Scientist: The surface this minibinder covers on HutD, a protein from Paracoccaceae, is mostly loops, with strands alongside.

The target sequence is MRILGCSDYREMPWANGKGVTVELAKAMRHGRLLWRLSMAVVAEDGPFSIFPDIERNLTVLDGAGFRLLGEAIDLDCQPLRPVAFAGDIPVSAVIYGGVSTDFNVMTDRALPLPEVAVSSGQLAAGGLLAMFALDKAVVNDAAVEPYGLALVEGAAQVIGRVLAVRLFV

The 65-residue starting binder is MSEALKRLIQYLENYAELFDEETKKILATVARMLREGKSVEEAKAYLREVGMPKFEQVFKPGQDS

Here is the predicted structure of the unmutated complex.
Amino acid sequence: MRILGCSDYREMPWANGKGVTVELAKAMRHGRLLWRLSMAVVAEDGPFSIFPDIERNLTVLDGAGFRLLGEAIDLDCQPLRPVAFAGDIPVSAVIYGGVSTDFNVMTDRALPLPEVAVSSGQLAAGGLLAMFALDKAVVNDAAVEPYGLALVEGAAQVIGRVLAVRLFV
Amino acid sequence: MSEALKRLIQYLENYAELFDEETKKILATVARMLREGKSVEEAKAYLREVGMPKFEQVFKPGQDS
């Protein structure tokens, strides 16, 4: 089991100069991205960056949320309600009322789609569990700070609220 | 060089880390072309020439959520 906190994360400025992405963790296999977990702040309307051959799952962590719009996409991104979309289709955010912070799961398109849900208590073994603490939490007897991350390859017991990501790797 | 160009080059370098070695090399070449004063249109032409036109969208900077 691996525990990460905010001091372990990498900040990556956007090309448009209007924000940063916080990368929590990623995995590579044979020189290719397998999965990536990140956070960002959405403060204004505008397009999202394009990631070829990537599937995305986005959860608003805090704030009013926003709508994601594209040619065949119209997603209502409400707090703690994950949405899934292709990472290589153009989409733009339309802000509902204010700044939102979101959590992103990116997976190689060849993988099964991840399972993402707010959870607590017992989580069965299977794949890789990435548990993001929405508040201070305890995962398998280890403390996880708010917005910290626990990576577990087996079953997990959670005290507190997490956004649980099951990655099929 | 301009601040906008510096940001674009840094973004391309971070973005390239998400891809395999062949794609990383191609995106690194794009970043080098921009550092050397080549235009965005010249970099896009390079991407088309090497069979990777889908990466031209990096020149439409967005929120990198």
């Amino acid at each position: 089991m691996r525990i990460l906190g905010c001091s372990d994360y990498r900040e990556m400025p956007w090309a448009n100069g209007k924000g940063v992405t916080v990368e929590l963790a990623k995995a590579m296999r044979h020189g290719r991205l397998l999965w990536r977990l990140s956070m960002a702040v959405v403060a204004e309307d505008g397009p999202f960056s394009i990631f070829p051959d990537i599937e995305r799952n986005l959860t608003v962590l805090d704030g009013a949320g926003f709508r994601l719009l594209g040619e065949a996409i119209d997603l209502d991104c409400q707090p703690l309600r994950p949405v899934a979309f292709a990472g290589d289709i153009p989409v733009s955010a339309v802000i509902y009322g204010g700044v939102s912070t979101d959590f992103n799961v990116m997976t190689d398109r060849a993988l099964p789609l991840p399972e993402v849900a707010v959870s607590s208590g017992q989580l069965a073994a299977g794949g890789l569990l990435a548990m993001f603490a929405l508040d201070k939490a305890v995962v398998n007897d280890a403390a996880v700070e708010p917005y910290g991350l626990a990576l577990v390859e087996g079953a997990a017991q959670v005290i507190g609220r997490v956004l649980a990501v099951r990655l099929f790797v | 060089m301009s601040e906008a160009l510096k940001r674009l080059i840094q973004y391309l370098e971070n973005y390239a880390e998400l891809f395999d070695e062949e794609t990383k090399k191609i995106l690194a070449t794009v970043a080098r072309m921009l550092r050397e004063g080549k235009s965005v249109e010249e970099a896009k032409a390079y991407l088309r020439e090497v069979g990777m036109p889908k990466f031209e969208q990096v020149f439409k900077p967005g929120q990198d959520s």

Colleague: Every structure and binding effect here is computed, with nothing measured experimentally. Each variant is compared with the baseline, the best design so far.

Scientist: Binder Y15, in helix 1, touches target F51 and hydrogen-bonds to the I50 backbone. Would you expect Y to M at position 15 to loosen the hold?

Colleague: Yes, it is predicted to loosen. No reliable pose emerges, but methionine lacks the ring and hydroxyl that probably anchor tyrosine.

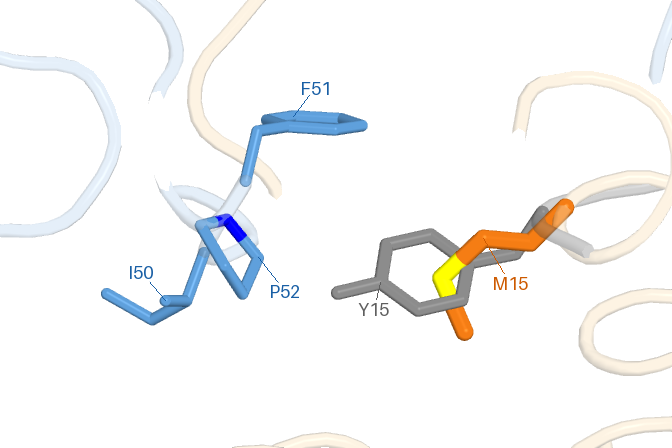
Y to M at position 15, overlaid on the earlier pose, with the old side chain gray, the new orange, and target I50, F51 and P52 blue. Only one of the repeated predictions is pictured each time, with dashes for its possible hydrogen bonds; a bond that most other predictions lack is treated as absent in the text.

Scientist: In the binder's tail, Q63 touches target W14 and F48 and hydrogen-bonds to the E44 and G46 backbones. Verdict on Q to M at position 63?

Colleague: Predicted beneficial, so it joins the baseline. Methionine contacts target W14, V42, G46 and F48, keeping backbone bonds to P47 and S49. This largely hydrophobic site apparently repays packing more than glutamine's hydrogen bonds.

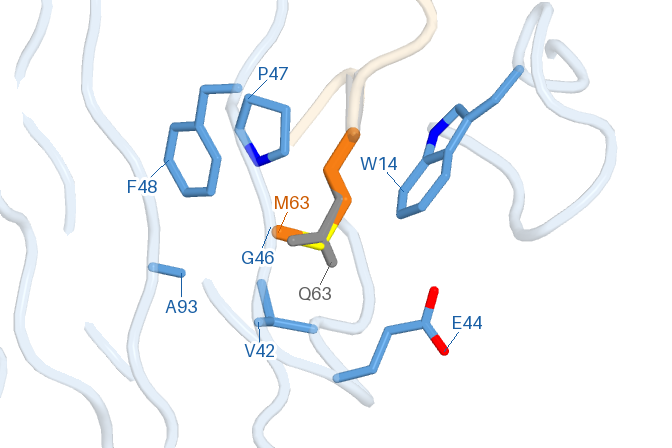
Q to M at position 63, among target W14, V42, G46 and F48.

Scientist: Binder F19, in the loop after helix 1, rests against target P52. Does F to Q at position 19 tend to improve or spoil binding?

Colleague: It tends to spoil predicted binding. The pose is uncertain, though a polar amide probably covers proline less well than a ring does.

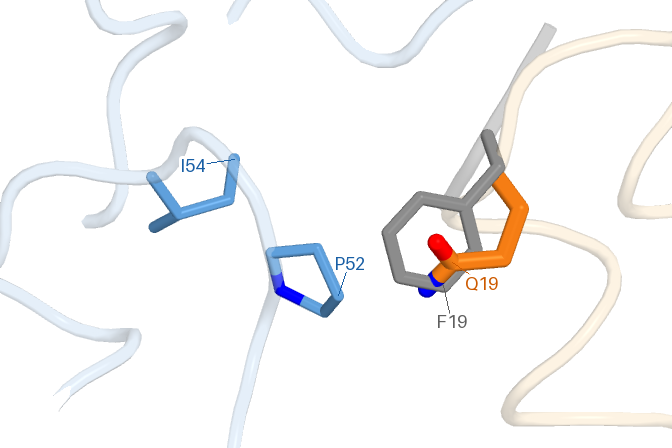
F to Q at position 19, near target P52 and I54.

Scientist: Binder M63 lies against target W14, V42 and F48. What is the expected affinity change for M to K at position 63?

Colleague: A predicted decrease. There is no dependable structure, but burying a charge among those residues is likely costly.

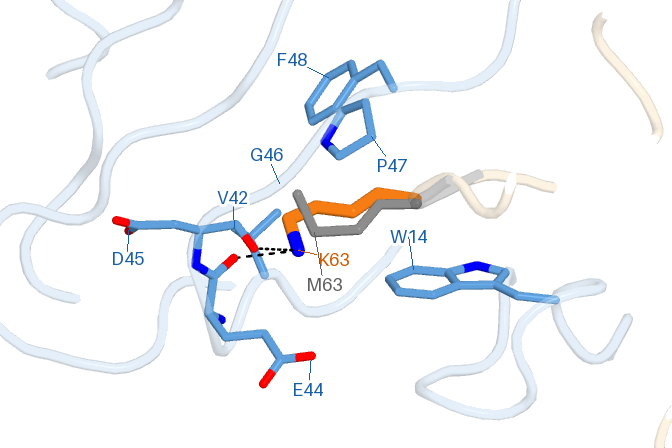
M to K at position 63, near target W14, V42 and F48.

Scientist: Binder F19 still leans on target P52. Say what F to Y at position 19 does to the interaction.

Colleague: It greatly tightens the modelled interaction and is carried forward. Tyrosine keeps the target P52 contact, hydrogen-bonds to that residue's backbone and reaches I54, as binder L18 now does. The hydroxyl plausibly secures the ring.

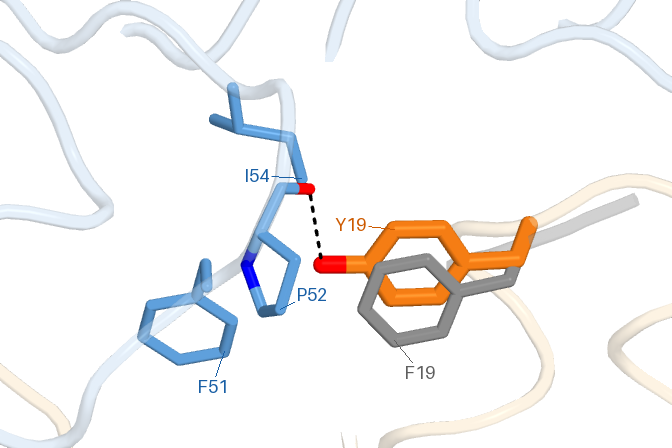
F to Y at position 19, beside target F51, P52 and I54.

Scientist: Besides its packing, binder M63 pairs its backbone with target P47 and S49. Does M to P at position 63 reduce affinity?

Colleague: Yes, predicted affinity falls sharply. The bond to target P47 disappears, along with the V42 and G46 contacts. Proline's missing amide hydrogen and shorter reach probably explain this.

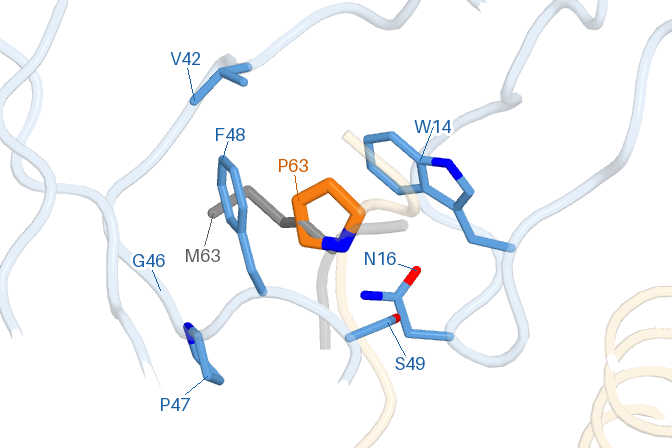
M to P at position 63, with target W14, P47, F48 and S49.

Scientist: Binder Y19 contacts target P52 and I54. Would you expect Y to M at position 19 to loosen the hold?

Colleague: Yes, the computed hold loosens greatly. The binder cannot be placed reliably; losing both ring and hydroxyl is the likely cause.

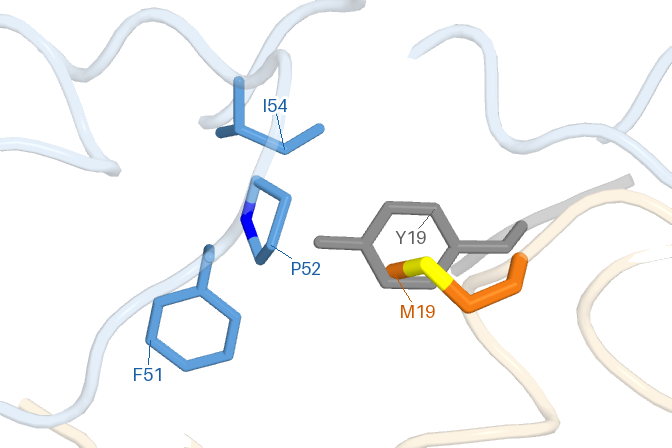
Y to M at position 19, near target F51, P52 and I54.

Scientist: Binder D64 touches target W14 and F51, while binder S65 touches target F48 and bonds to R56 and D102. Verdict on D to M at position 64 with S to F at position 65?

Colleague: Predicted neutral, so the baseline stays. Methionine only grazes the target, and phenylalanine's backbone bonds to target R36. The contacts don't explain why the losses cost so little.

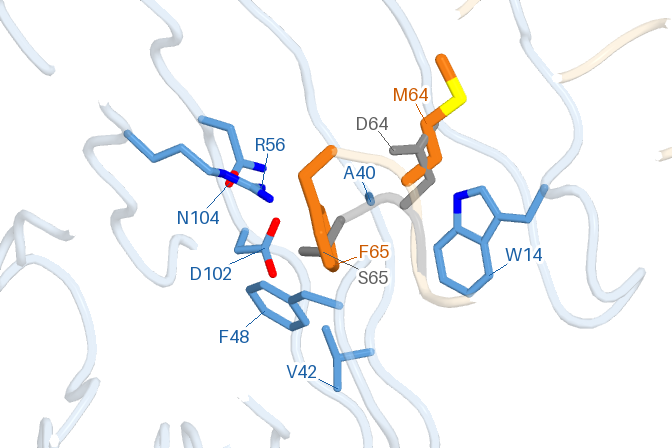
D to M at position 64 and S to F at position 65, near target W14, F48 and R56.

Scientist: In helix 1, binder N14 bonds to target R10 and touches M12; binder L18 meets target R36, F51 and I54. Do N to D at position 14 and L to S at position 18 together improve or spoil binding?

Colleague: They spoil predicted binding badly, leaving no trustworthy pose. Lost leucine packing may matter, but neither mutation is isolated.

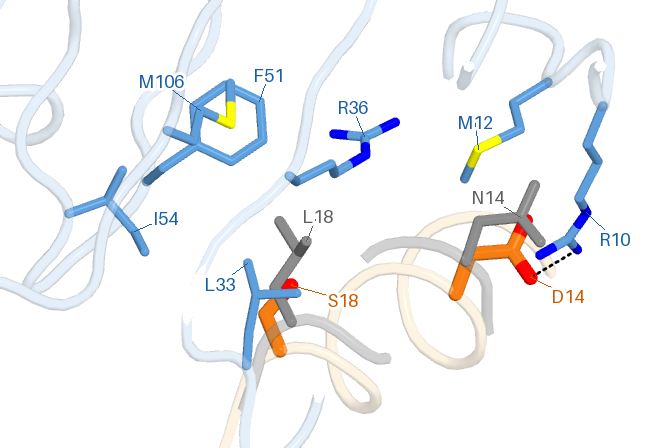
N to D at position 14 and L to S at position 18, near target R10, M12, R36 and F51.

Scientist: Binder Y11, also in helix 1, sits against target A15. What is the expected affinity change for Y to F at position 11?

Colleague: A predicted decrease. The A15 contact survives, while binder D20 loses its backbone bond to target G31. A polar group on the ring may help, though the contacts don't establish that.

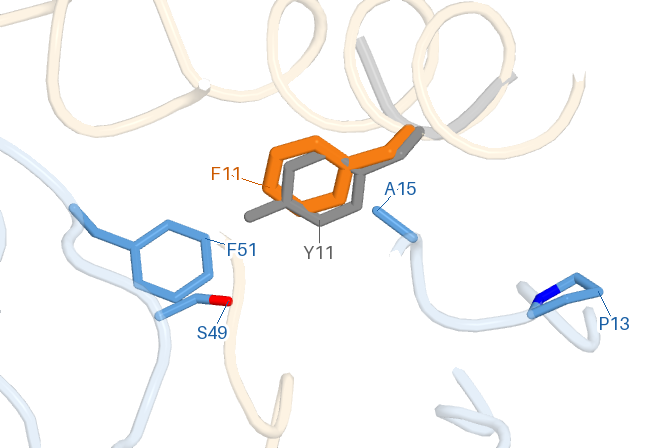
Y to F at position 11, beside target A15, S49 and F51.

Scientist: Binder L18 nestles against target R36, F51 and I54. Say what L to D at position 18 does to the interaction.

Colleague: It greatly loosens the modelled interaction. Aspartate forms a salt bridge with target R36 and contacts L33, but leaves F51 and I54, and binder N14 loses its contacts. Charge pairing apparently cannot replace hydrophobic packing here.

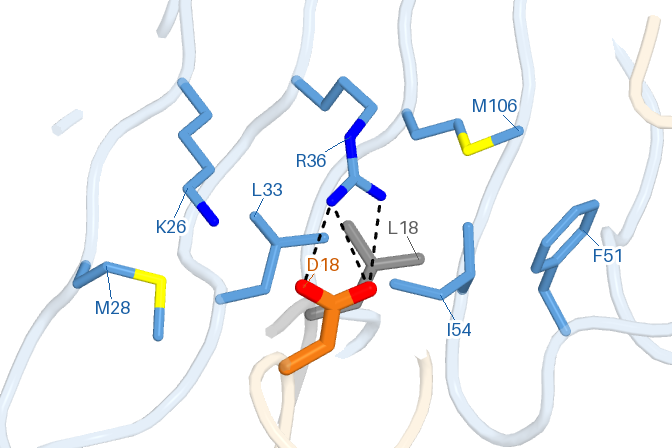
L to D at position 18, among target L33, R36, F51 and I54.

Scientist: Binder P61, in the tail, just brushes target N16. Does P to L at position 61 reduce affinity?

Colleague: No, predicted affinity seems steady, and proline stays. Leucine contacts target A15, probably too peripherally to matter.

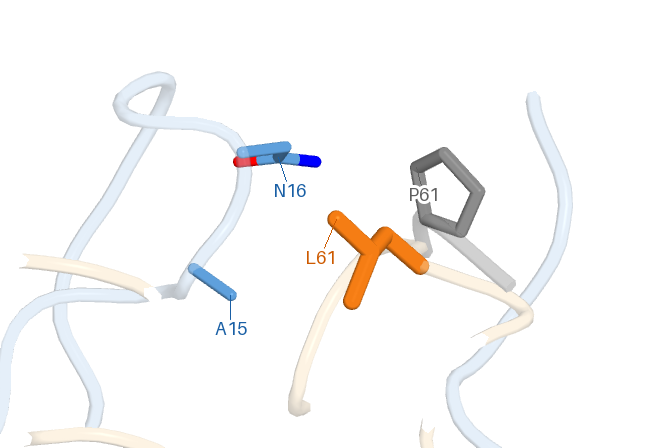
P to L at position 61, beside target A15 and N16.

Scientist: Binder S65 touches target F48 and bonds to R56 and D102. Would you expect S to R at position 65 to loosen the hold?

Colleague: Yes, a large loosening is predicted. Arginine lies against target W14 and F48 and loses both bonds. A long, positive side chain may be unwelcome near target R56.

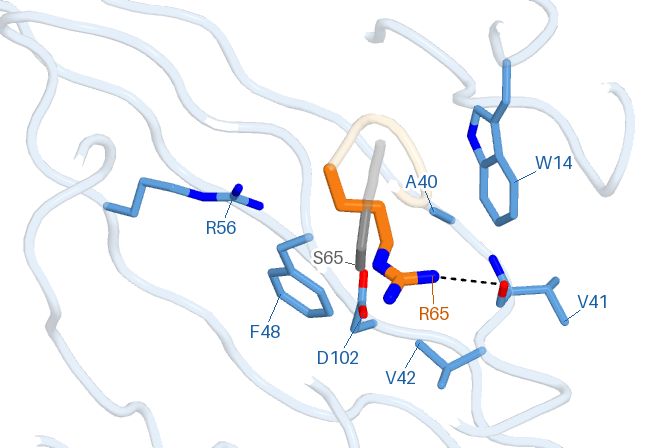
S to R at position 65, near target W14, F48, R56 and D102.

Scientist: Binder Y11 contacts target A15, and binder S65 retains its bonds. Verdict on Y to W at position 11 with S to A at position 65?

Colleague: Predicted beneficial, and both enter the baseline. Tryptophan spans target W14 and A15. Alanine gives up target D102 but keeps F48, with backbone bonds to R56 and N104. A broader ring or a better-seated chain end could be responsible; their shares cannot be separated.

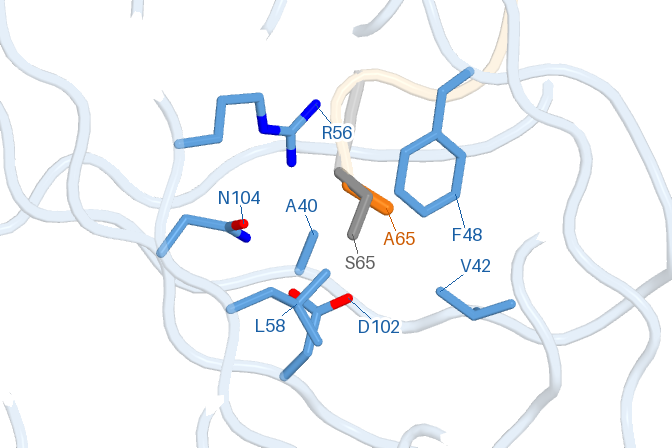
S to A at position 65, with target F48, R56, D102 and N104.

Scientist: Binder A65 now meets target F48, R56 and N104. Does A to H at position 65 tend to improve or spoil binding?

Colleague: It tends to spoil computed binding. Histidine adds contacts, including side-chain bonds to target R56 and D102, while binder D64 loses its backbone bond to target T21. Burying a polar ring may cost more than those contacts return.

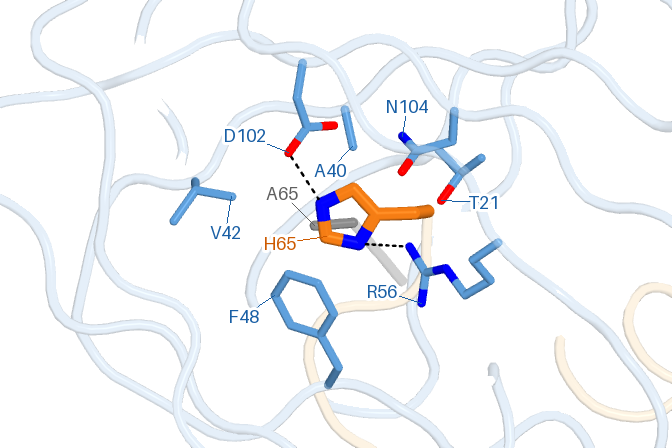
A to H at position 65, among target T21, F48, R56 and D102.

Scientist: Binder L8, in helix 1, hardly reaches target A15. What is the expected affinity change for L to F at position 8?

Colleague: None to speak of is predicted, so leucine stays. Phenylalanine also just skims A15, suggesting a marginal position.

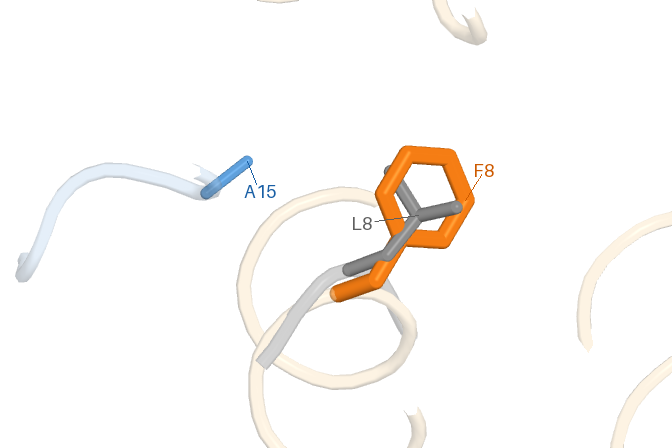
L to F at position 8, near target A15.

Scientist: Binder Y19 bonds to the target P52 backbone and touches I54. Say what Y to F at position 19 does to the interaction.

Colleague: It loosens the predicted interaction. The ring still meets P52, but the hydrogen bond and I54 contact vanish, which again points to the hydroxyl.

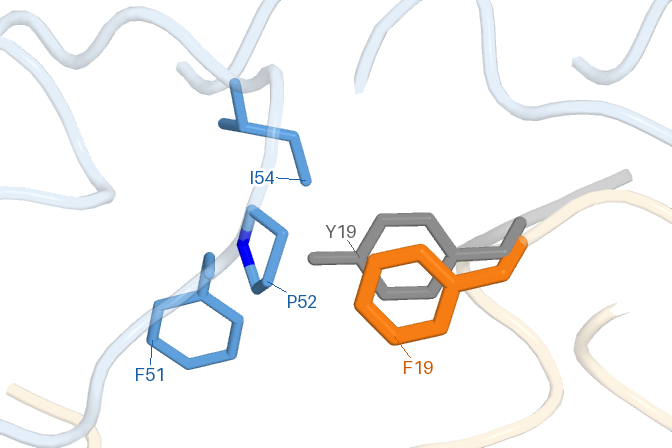
Y to F at position 19, beside target F51, P52 and I54.

Scientist: Binder E17, in helix 1, forms salt bridges with target R10 and K26; binder A65 meets target F48, R56 and N104. Does E to Y at position 17 with A to G at position 65 reduce affinity?

Colleague: Yes, computed affinity seems to decrease. Tyrosine trades the salt bridges for hydrogen bonds to target E23 and R36 and contacts with K26, M28 and L33. Glycine keeps only the R56 bond. Either mutation could be responsible.

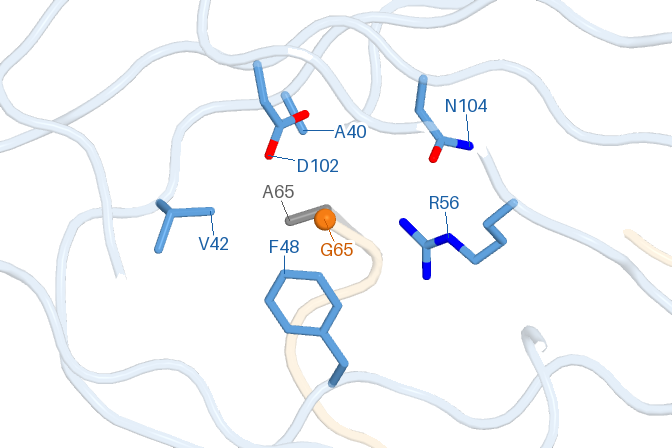
A to G at position 65, near target F48, R56 and N104.

Scientist: Which design comes out best overall?

Colleague: The one carrying W11, Y19, M63 and A65, predicted to bind far better than the start, with a confidently modelled interface.

Its sequence is MSEALKRLIQWLENYAELYDEETKKILATVARMLREGKSVEEAKAYLREVGMPKFEQVFKPGMDA

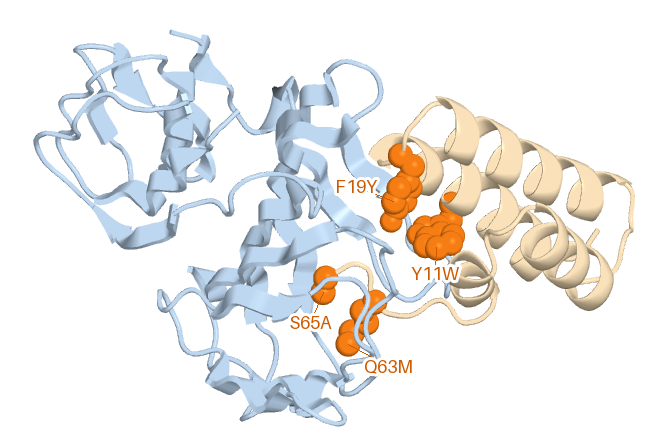
The final complex, with the target pale blue, the binder pale orange, and side chains that differ from the start as orange spheres.

Scientist: What does this target want from a binder?

Colleague: The predictions favor tyrosine at binder position 19, for target P52 and I54, and methionine at 63, packed against target W14, V42 and F48 with its backbone free to pair. In helix 1, they favor keeping binder Y15 and hydrophobic L18. Support for W11, N14, E17 and a small A65 is less direct, resting largely on paired mutations.

They disfavor removing the ring or hydroxyl at 19, phenylalanine at 11, aspartate at 18, lysine or proline at 63, and arginine or histidine at 65, although phenylalanine at 65 is tolerated alongside M64. Binder positions 8 and 61 appear more forgiving.